# A minibinder against a Pseudomonas DUF6508 domain-containing protein

Target, the DUF6508 protein or possibly one domain of it: MGFLKRVKGLFAKPEVAAQAWPGPAEIDELLAYLPLLYPGGGAIRTSEVHGDNPWPVYVPVVTDFFAVLARDCWQDLGYSIEAGHVVRDDPARLDHADLAQLRSQLTYCCRGERFCDGHWRAMIEQGHVLRILQRLEQLR

Starting minibinder, 76 residues: MNKKRIKKIRADIEDEIELIVKKYYAKYGDELKTLKLVKEELKKYMTGNVGKMSEEKRLVVNQLIEILEEEILSLE

Backbone model:
């Protein structure tokens, strides 16, 4: 059935789903990626070299990291793209972020690739993922 | 164009649009207003660019905007 019919179906069924939440095990699993993505403090090379692809082909550790973030406990489906931009552009805001704010920022990092090729690369290489994971480690 | 890639892109973008629809409809409870806000948000993605939008993704977003515009006109 087509896109428009699915959208109109949402108007007939406004449901509130229970929010999954990351526990200690999920937080530890995600933090295990900190040394894998940032060995020695600098970002790994996130994508393979391709001569003719206009989009990045990500290395397995990057795809695995974002697959973890795609799980329900990490997905804040009410996230704000605008808030994502604000925190990305002013990372000092992460110094006092709580788990809910970190979860929203991680959702922003995860879902942006759907619209923009290279969003994952930017989030890792510009250090936005690094600062989020470092703050998460402080809260653990 | 790679038909499998475009099909995946469309599925991913449709899922994201459904989340945006849910957000605005939960806030306003109005179908027409919701569709107009969803359309405007998609247009922001087309004109704003934190990353780059590939030709395939741009094509898909334009097609979905056209579908929304037709429905908006039918409700007005």
């Amino acid at each position: 059935m087509g896109f428009l019919k699915r959208v109109k179906g949402l108007f007939a069924k406004p449901e509130v789903a229970a929010q999954a939440w990351p526990g200690p095990a999920e937080i530890d699993e995600l933090l295990a990626y900190l040394p894998l993505l940032y060995p020695g403090g600098g970002a790994i090379r996130t994508s393979e070299v391709h001569g003719d692809n206009p989009w990045p082909v990500y290395v397995p550790v990057v795809t695995d990291f974002f697959a973890v973030l795609a799980r329900d406990c990490w997905q804040d489906l009410g996230y704000s793209i605008e808030a994502g931009h604000v925190v990305r552009d002013d990372p000092a805001r992460l110094d006092h972020a709580d788990l809910a704010q970190l979860r929203s920022q991680l959702t922003y990092c995860c879902r942006g690739e759907r619209f923009c090729d290279g969003h994952w690369r930017a989030m890792i290489e510009q250090g936005h993922v690094l600062r989020i994971l470092q703050r998460l480690e402080q809260l653990r | 164009m790679n038909k499998k890639r475009i099909k995946k892109i469309r599925a991913d973008i449709e899922d994201e649009i459904e989340l945006i629809v849910k957000k605005y409809y939960a806030k306003y409870g109005d179908e027409l207003k919701t569709l107009k806000l969803v359309k405007e948000e998609l247009k922001k993605y087309m004109t704003g660019n934190v990353g780059k939008m590939s030709e395939e993704k741009r094509l898909v977003v334009n097609q979905l905007i056209e579908i929304l515009e037709e429905e908006i006109l039918s409700l007005e």

The site had two main parts. The target's N-terminal helix offered hydrophobic F3, L4, V7, L10 and F11, flanked by R6 and K8. Elsewhere on the target, F115 lay in a mixed surface that included L77, Y79, I81, R111, R114 and D117. Each of the binder's three helices reached both parts. Every structure and binding effect described here was predicted by computation, not measured.

## E16R/E31D

The variant E16R/E31D was predicted to diminish binding severely. In helix 1, binder E16 had formed salt bridges with target R111 and R114 and a hydrogen bond to Y79; in helix 2, binder E31 had rested on target F11. The variant could not be placed reliably on the target. Repulsion between arginines was a plausible cause, although neither mutation was tested alone. The starting design remained the running best.

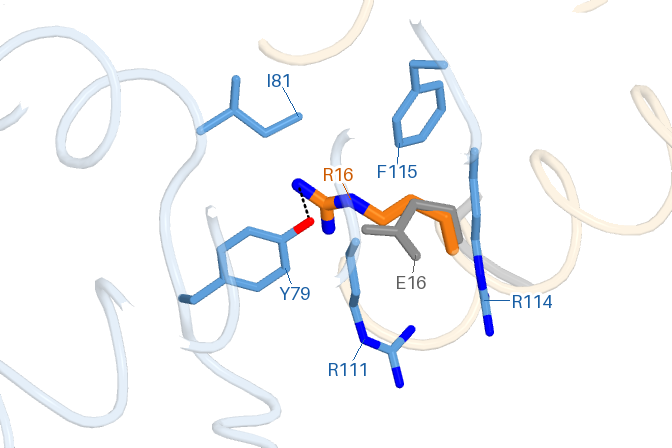
E16R with target Y79, I81, R111, R114 and F115, showing the old side chain in gray, the new in orange and target residues in blue. In every panel, a dashed line is a polar contact in that particular model; a bond that most other predictions lack is treated as absent in the text.

## V50Y

V50Y left predicted affinity about level and was not kept. The valine, in the loop between binder helices 2 and 3, had made no lasting contact. Tyrosine reached target H85, and binder D15 gained a salt bridge with target R114, but neither addition brought a clear benefit.

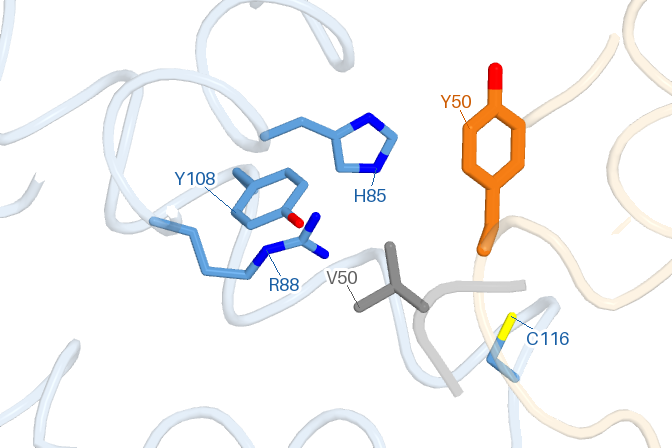
V50Y with target H85, R88, Y108 and C116.

## G51N

The predicted effect of G51N was neutral, and glycine stayed. Neither residue held a steady contact with the target from this loop position, so the added amide apparently had nothing to recognize.

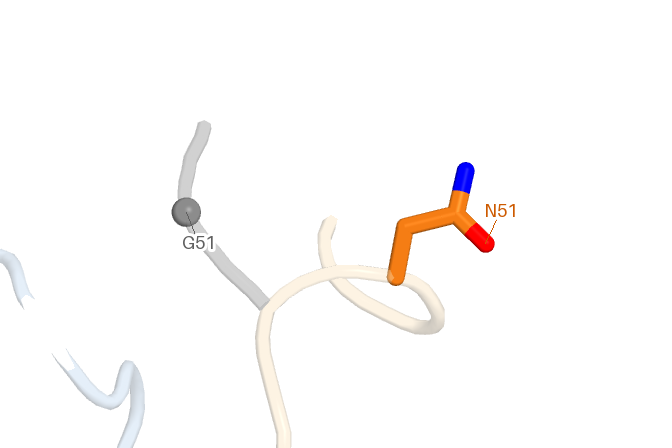
G51N, with the old binder overlaid on the new pose and no target residue near enough to draw.

## L19F

L19F was predicted to boost binding and gave a new running best. In helix 1, leucine had touched only target L77, whereas phenylalanine also lay against Q75, D76, Y79 and R111. The broad, flat ring probably covered this surface more fully. Nearby, binder D15 gained salt bridges with target R111 and R114, while binder E16 lost its bridge to R114. Binder K52 also lost a backbone hydrogen bond with target D117.

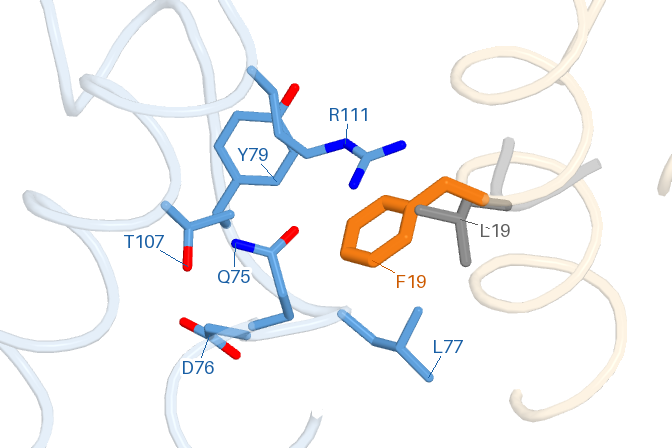
L19F with target Q75, D76, L77, Y79, T107 and R111.

## Y45R

With Y45R, predicted affinity rose, and the mutation joined L19F in the running best. Arginine preserved this helix 2 position's packing against target I81 and F115 and added a hydrogen bond to Y79. The backbone bond between binder K52 and target D117 also returned. Arginine may have suited the spot because its aliphatic stem can pack while its tip donates hydrogen bonds.

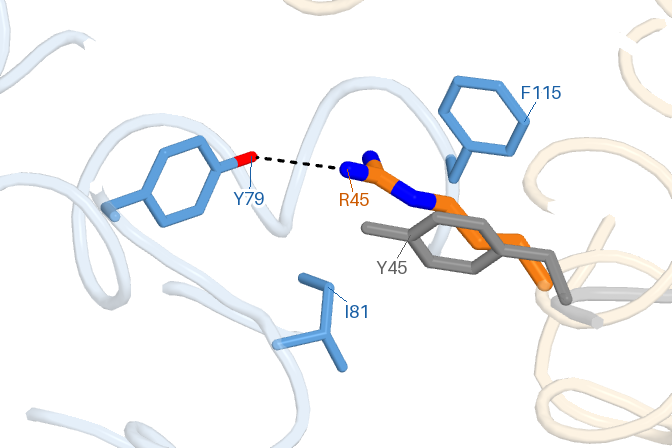
Y45R with target Y79, I81 and F115.

## E16V/R45W

E16V/R45W was far inferior to the running best by the score and was discarded. Binder V16 lay against target R114 and F115 but lacked glutamate's salt bridge to R111. Binder W45 extended its packing to target Y108 and G112. Both positions lost their hydrogen bonds to target Y79, and binder D15 lost its salt bridges. Extra hydrophobic contact apparently could not replace this polar network, though each mutation's share was unresolved.

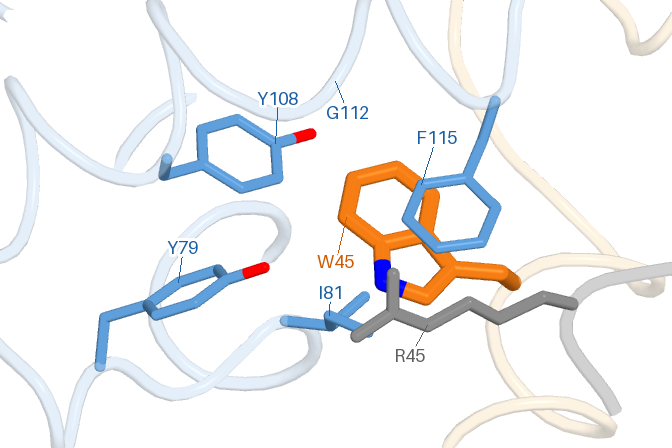
R45W with target Y79, I81, Y108, G112 and F115.

## E18Y

E18Y made little difference to predicted binding and was set aside. In helix 1, glutamate had touched target L10 and formed a salt bridge with R6. Tyrosine added packing against target F3 and V7, but that bridge disappeared, as did the one from binder E14 to R6. The gains and losses may have cancelled.

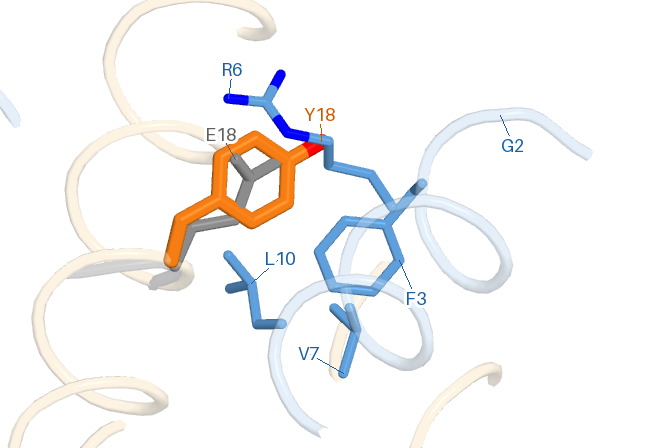
E18Y with target F3, R6, V7 and L10.

## E16D/K22R

By the score, E16D/K22R roughly matched the running best, which was retained. Binder D16 kept the salt bridge to target R111 but lost the hydrogen bond to Y79. Further along helix 1, R22 touched target L10 and L77 as lysine had. Set beside the arginine and valine variants, this suggested that negative charge mattered more than side-chain length at position 16, although each comparison included a second mutation.

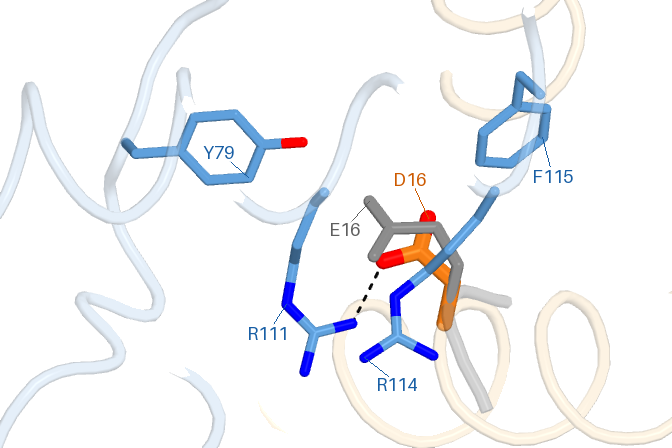
E16D with target Y79, R111, R114 and F115.

## K23V/M53K

Predicted affinity fell sharply with K23V/M53K, and the pair was dropped. From helix 1, binder K23 had lain along target L77 and G78 and hydrogen-bonded to the Y79 backbone; the short, nonpolar valine retained only L77. In the binder loop, M53 had rested against target F115, whereas lysine merely grazed D117. The lost hydrogen bond, the lost hydrophobic contact or both could have been responsible.

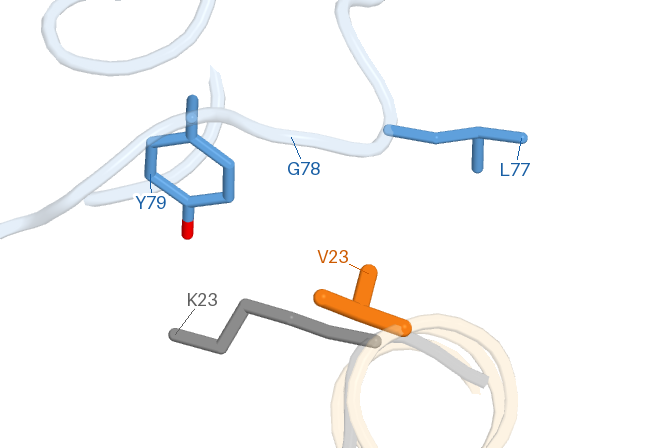
K23V with target L77, G78 and Y79.

## R45E

The predicted effect of R45E was negative, so arginine stayed. Glutamate still met target I81 and F115 but made no hydrogen bond to Y79, and binder I13 lost contact with target F115. Tyrosine and tryptophan at position 45 had also lacked that bond, which supported the inference that arginine offered more than packing.

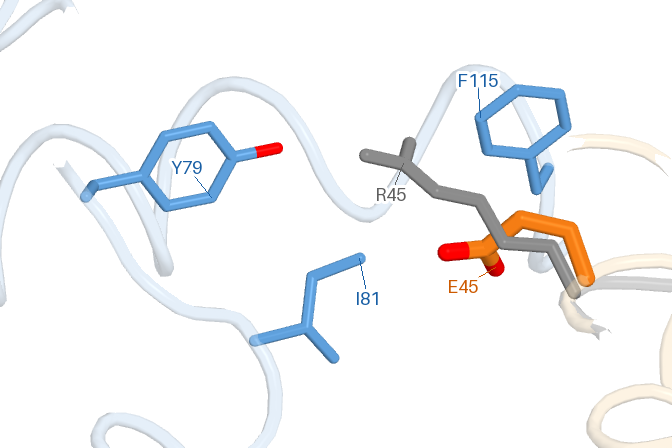
R45E with target Y79, I81 and F115.

## K23R

K23R produced no clear shift in predicted affinity and was not adopted. Arginine reproduced lysine's contacts with target L77 and G78 and its hydrogen bond to the Y79 backbone. Either long, basic donor seemed able to fill this role.

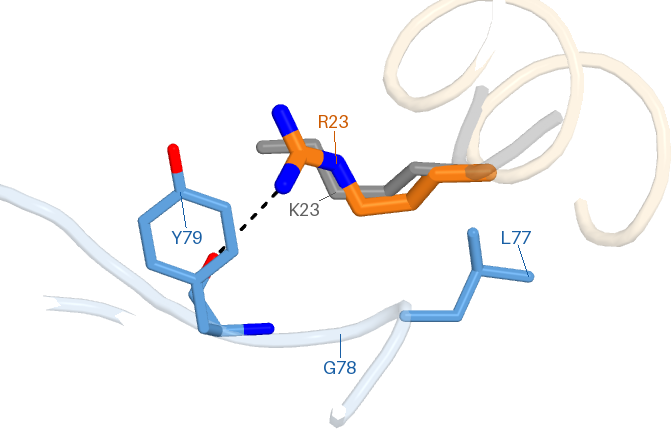
K23R with target L77, G78 and Y79.

## R5I

R5I was about even with the running best by the score and was not carried forward. Near the start of helix 1, isoleucine kept the contact with target W55 but gave up the salt bridge to D117. Binder M1 and E56 also came against target W55, so the bridge was perhaps dispensable, or offset by new packing.

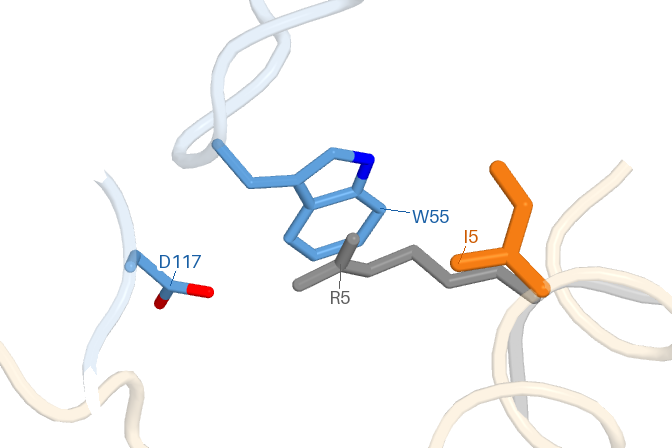
R5I with target W55 and D117.

## K22R/N49W

The variant K22R/N49W was superior by the score and became the running best. In the binder loop, N49 had only brushed target F115 and C116. Tryptophan spread across target I81, H85, G112, F115, C116 and H119, while binder G48 and V50 engaged target R88. Hydrogen bonds from binder K52 and S54 to target D117 were lost. Binder R22 kept lysine's packing and added a salt bridge to target E15.

The large indole plausibly filled a surface that asparagine had left open. K22R had earlier been part of a neutral variant, but without the E15 bridge, so neither mutation could take sole credit.

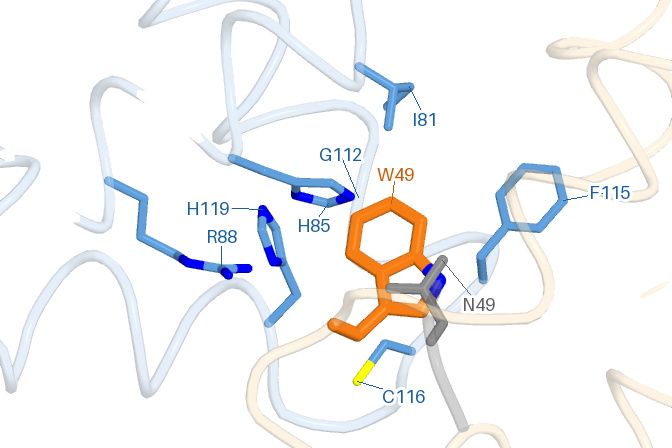
N49W, with the old binder overlaid on the new pose, among target I81, H85, R88, G112, F115, C116 and H119.

## K33I

Predicted binding was essentially unchanged by K33I, and lysine was retained. Neither side chain at this helix 2 position steadily touched the target, which probably explained the indifference to losing a charge.

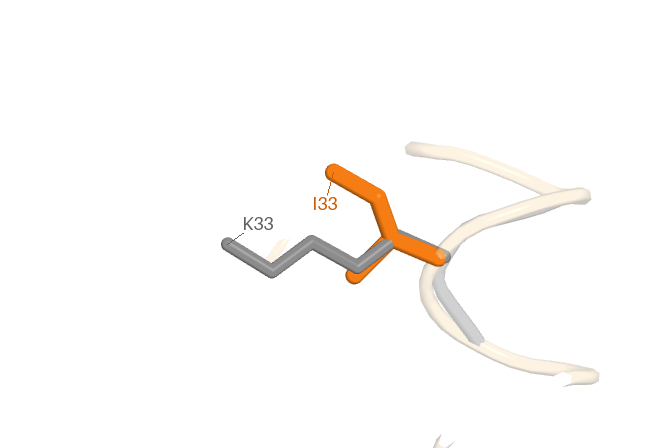
K33I, with no target residue near enough to draw.

## E18F/R22F

E18F/R22F was predicted to diminish binding and was not kept. Binder F18 added contacts with target F3 and V7 but lost the salt bridge to R6. Binder F22 kept target L77 while losing L10 and the bridge to E15. Since tyrosine had been tolerated at position 18 with similar contacts, position 22 was the likelier source of the penalty, though it was not isolated.

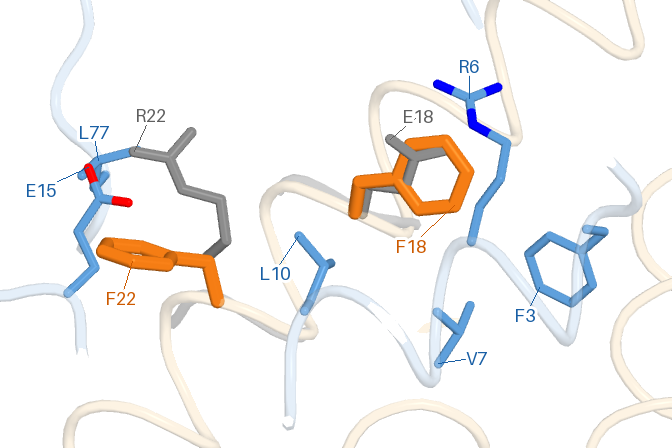
E18F/R22F with target F3, R6, V7, L10, E15 and L77.

## K52D

K52D had a neutral predicted effect, leaving the running best in place. Both lysine and aspartate only skimmed target C116, so charge at this loop position appeared to matter little.

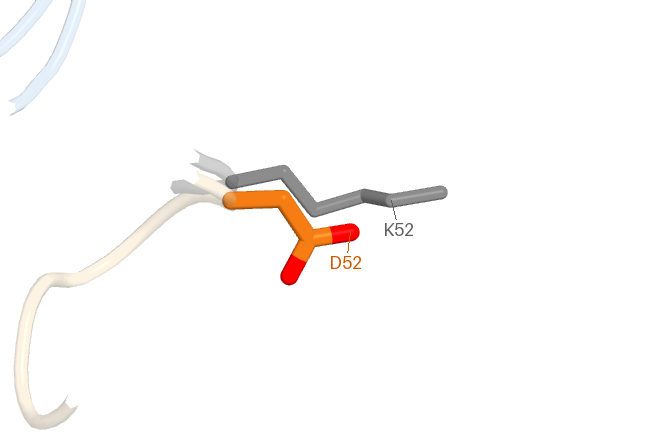
K52D, with no target residue close enough to show.

## The design carrying L19F/K22R/Y45R/N49W

The overall best design was far superior to the start by the score, and its interface was predicted with confidence.

Final sequence: MNKKRIKKIRADIEDEIEFIVRKYYAKYGDELKTLKLVKEELKKRMTGWVGKMSEEKRLVVNQLIEILEEEILSLE

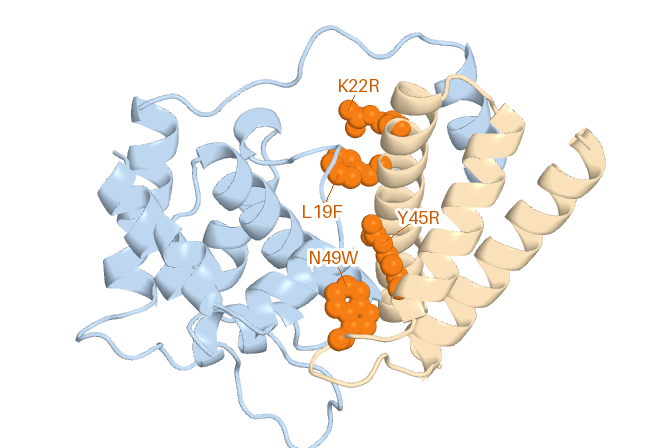
The whole final complex, with the target pale blue, the binder pale orange and the side chains changed by L19F/K22R/Y45R/N49W as orange spheres.

## What this target wanted from a binder

The predictions favored aromatic side chains where they widened contact without replacing a charged partner: binder F19 against target Q75, D76, L77, Y79 and R111, and binder W49, introduced together with R22, against the surface around target H85 and F115. Hydrophobic support came from binder L42, M53 and V61 on target F115, and from binder I17, V21, L35, L64, I67 and L68 on the target's N-terminal helix. Of these supporting positions, only 53 was varied.

The predictions also favored a polar network around that packing. It called for an acid at binder position 16 facing target R111, arginine at binder 45 and lysine or arginine at 23 bonding to target Y79, and a long basic residue at binder 22, where arginine could reach target E15.

The changes to avoid were glutamate at binder position 45 and, on the less certain evidence of paired mutations, loss of the acid at 16, phenylalanine at 22, valine at 23, tryptophan at 45 and lysine at 53. Single substitutions at binder positions 5, 18, 33, 50, 51 and 52 were tolerated but brought no predicted gain, even when they added contacts.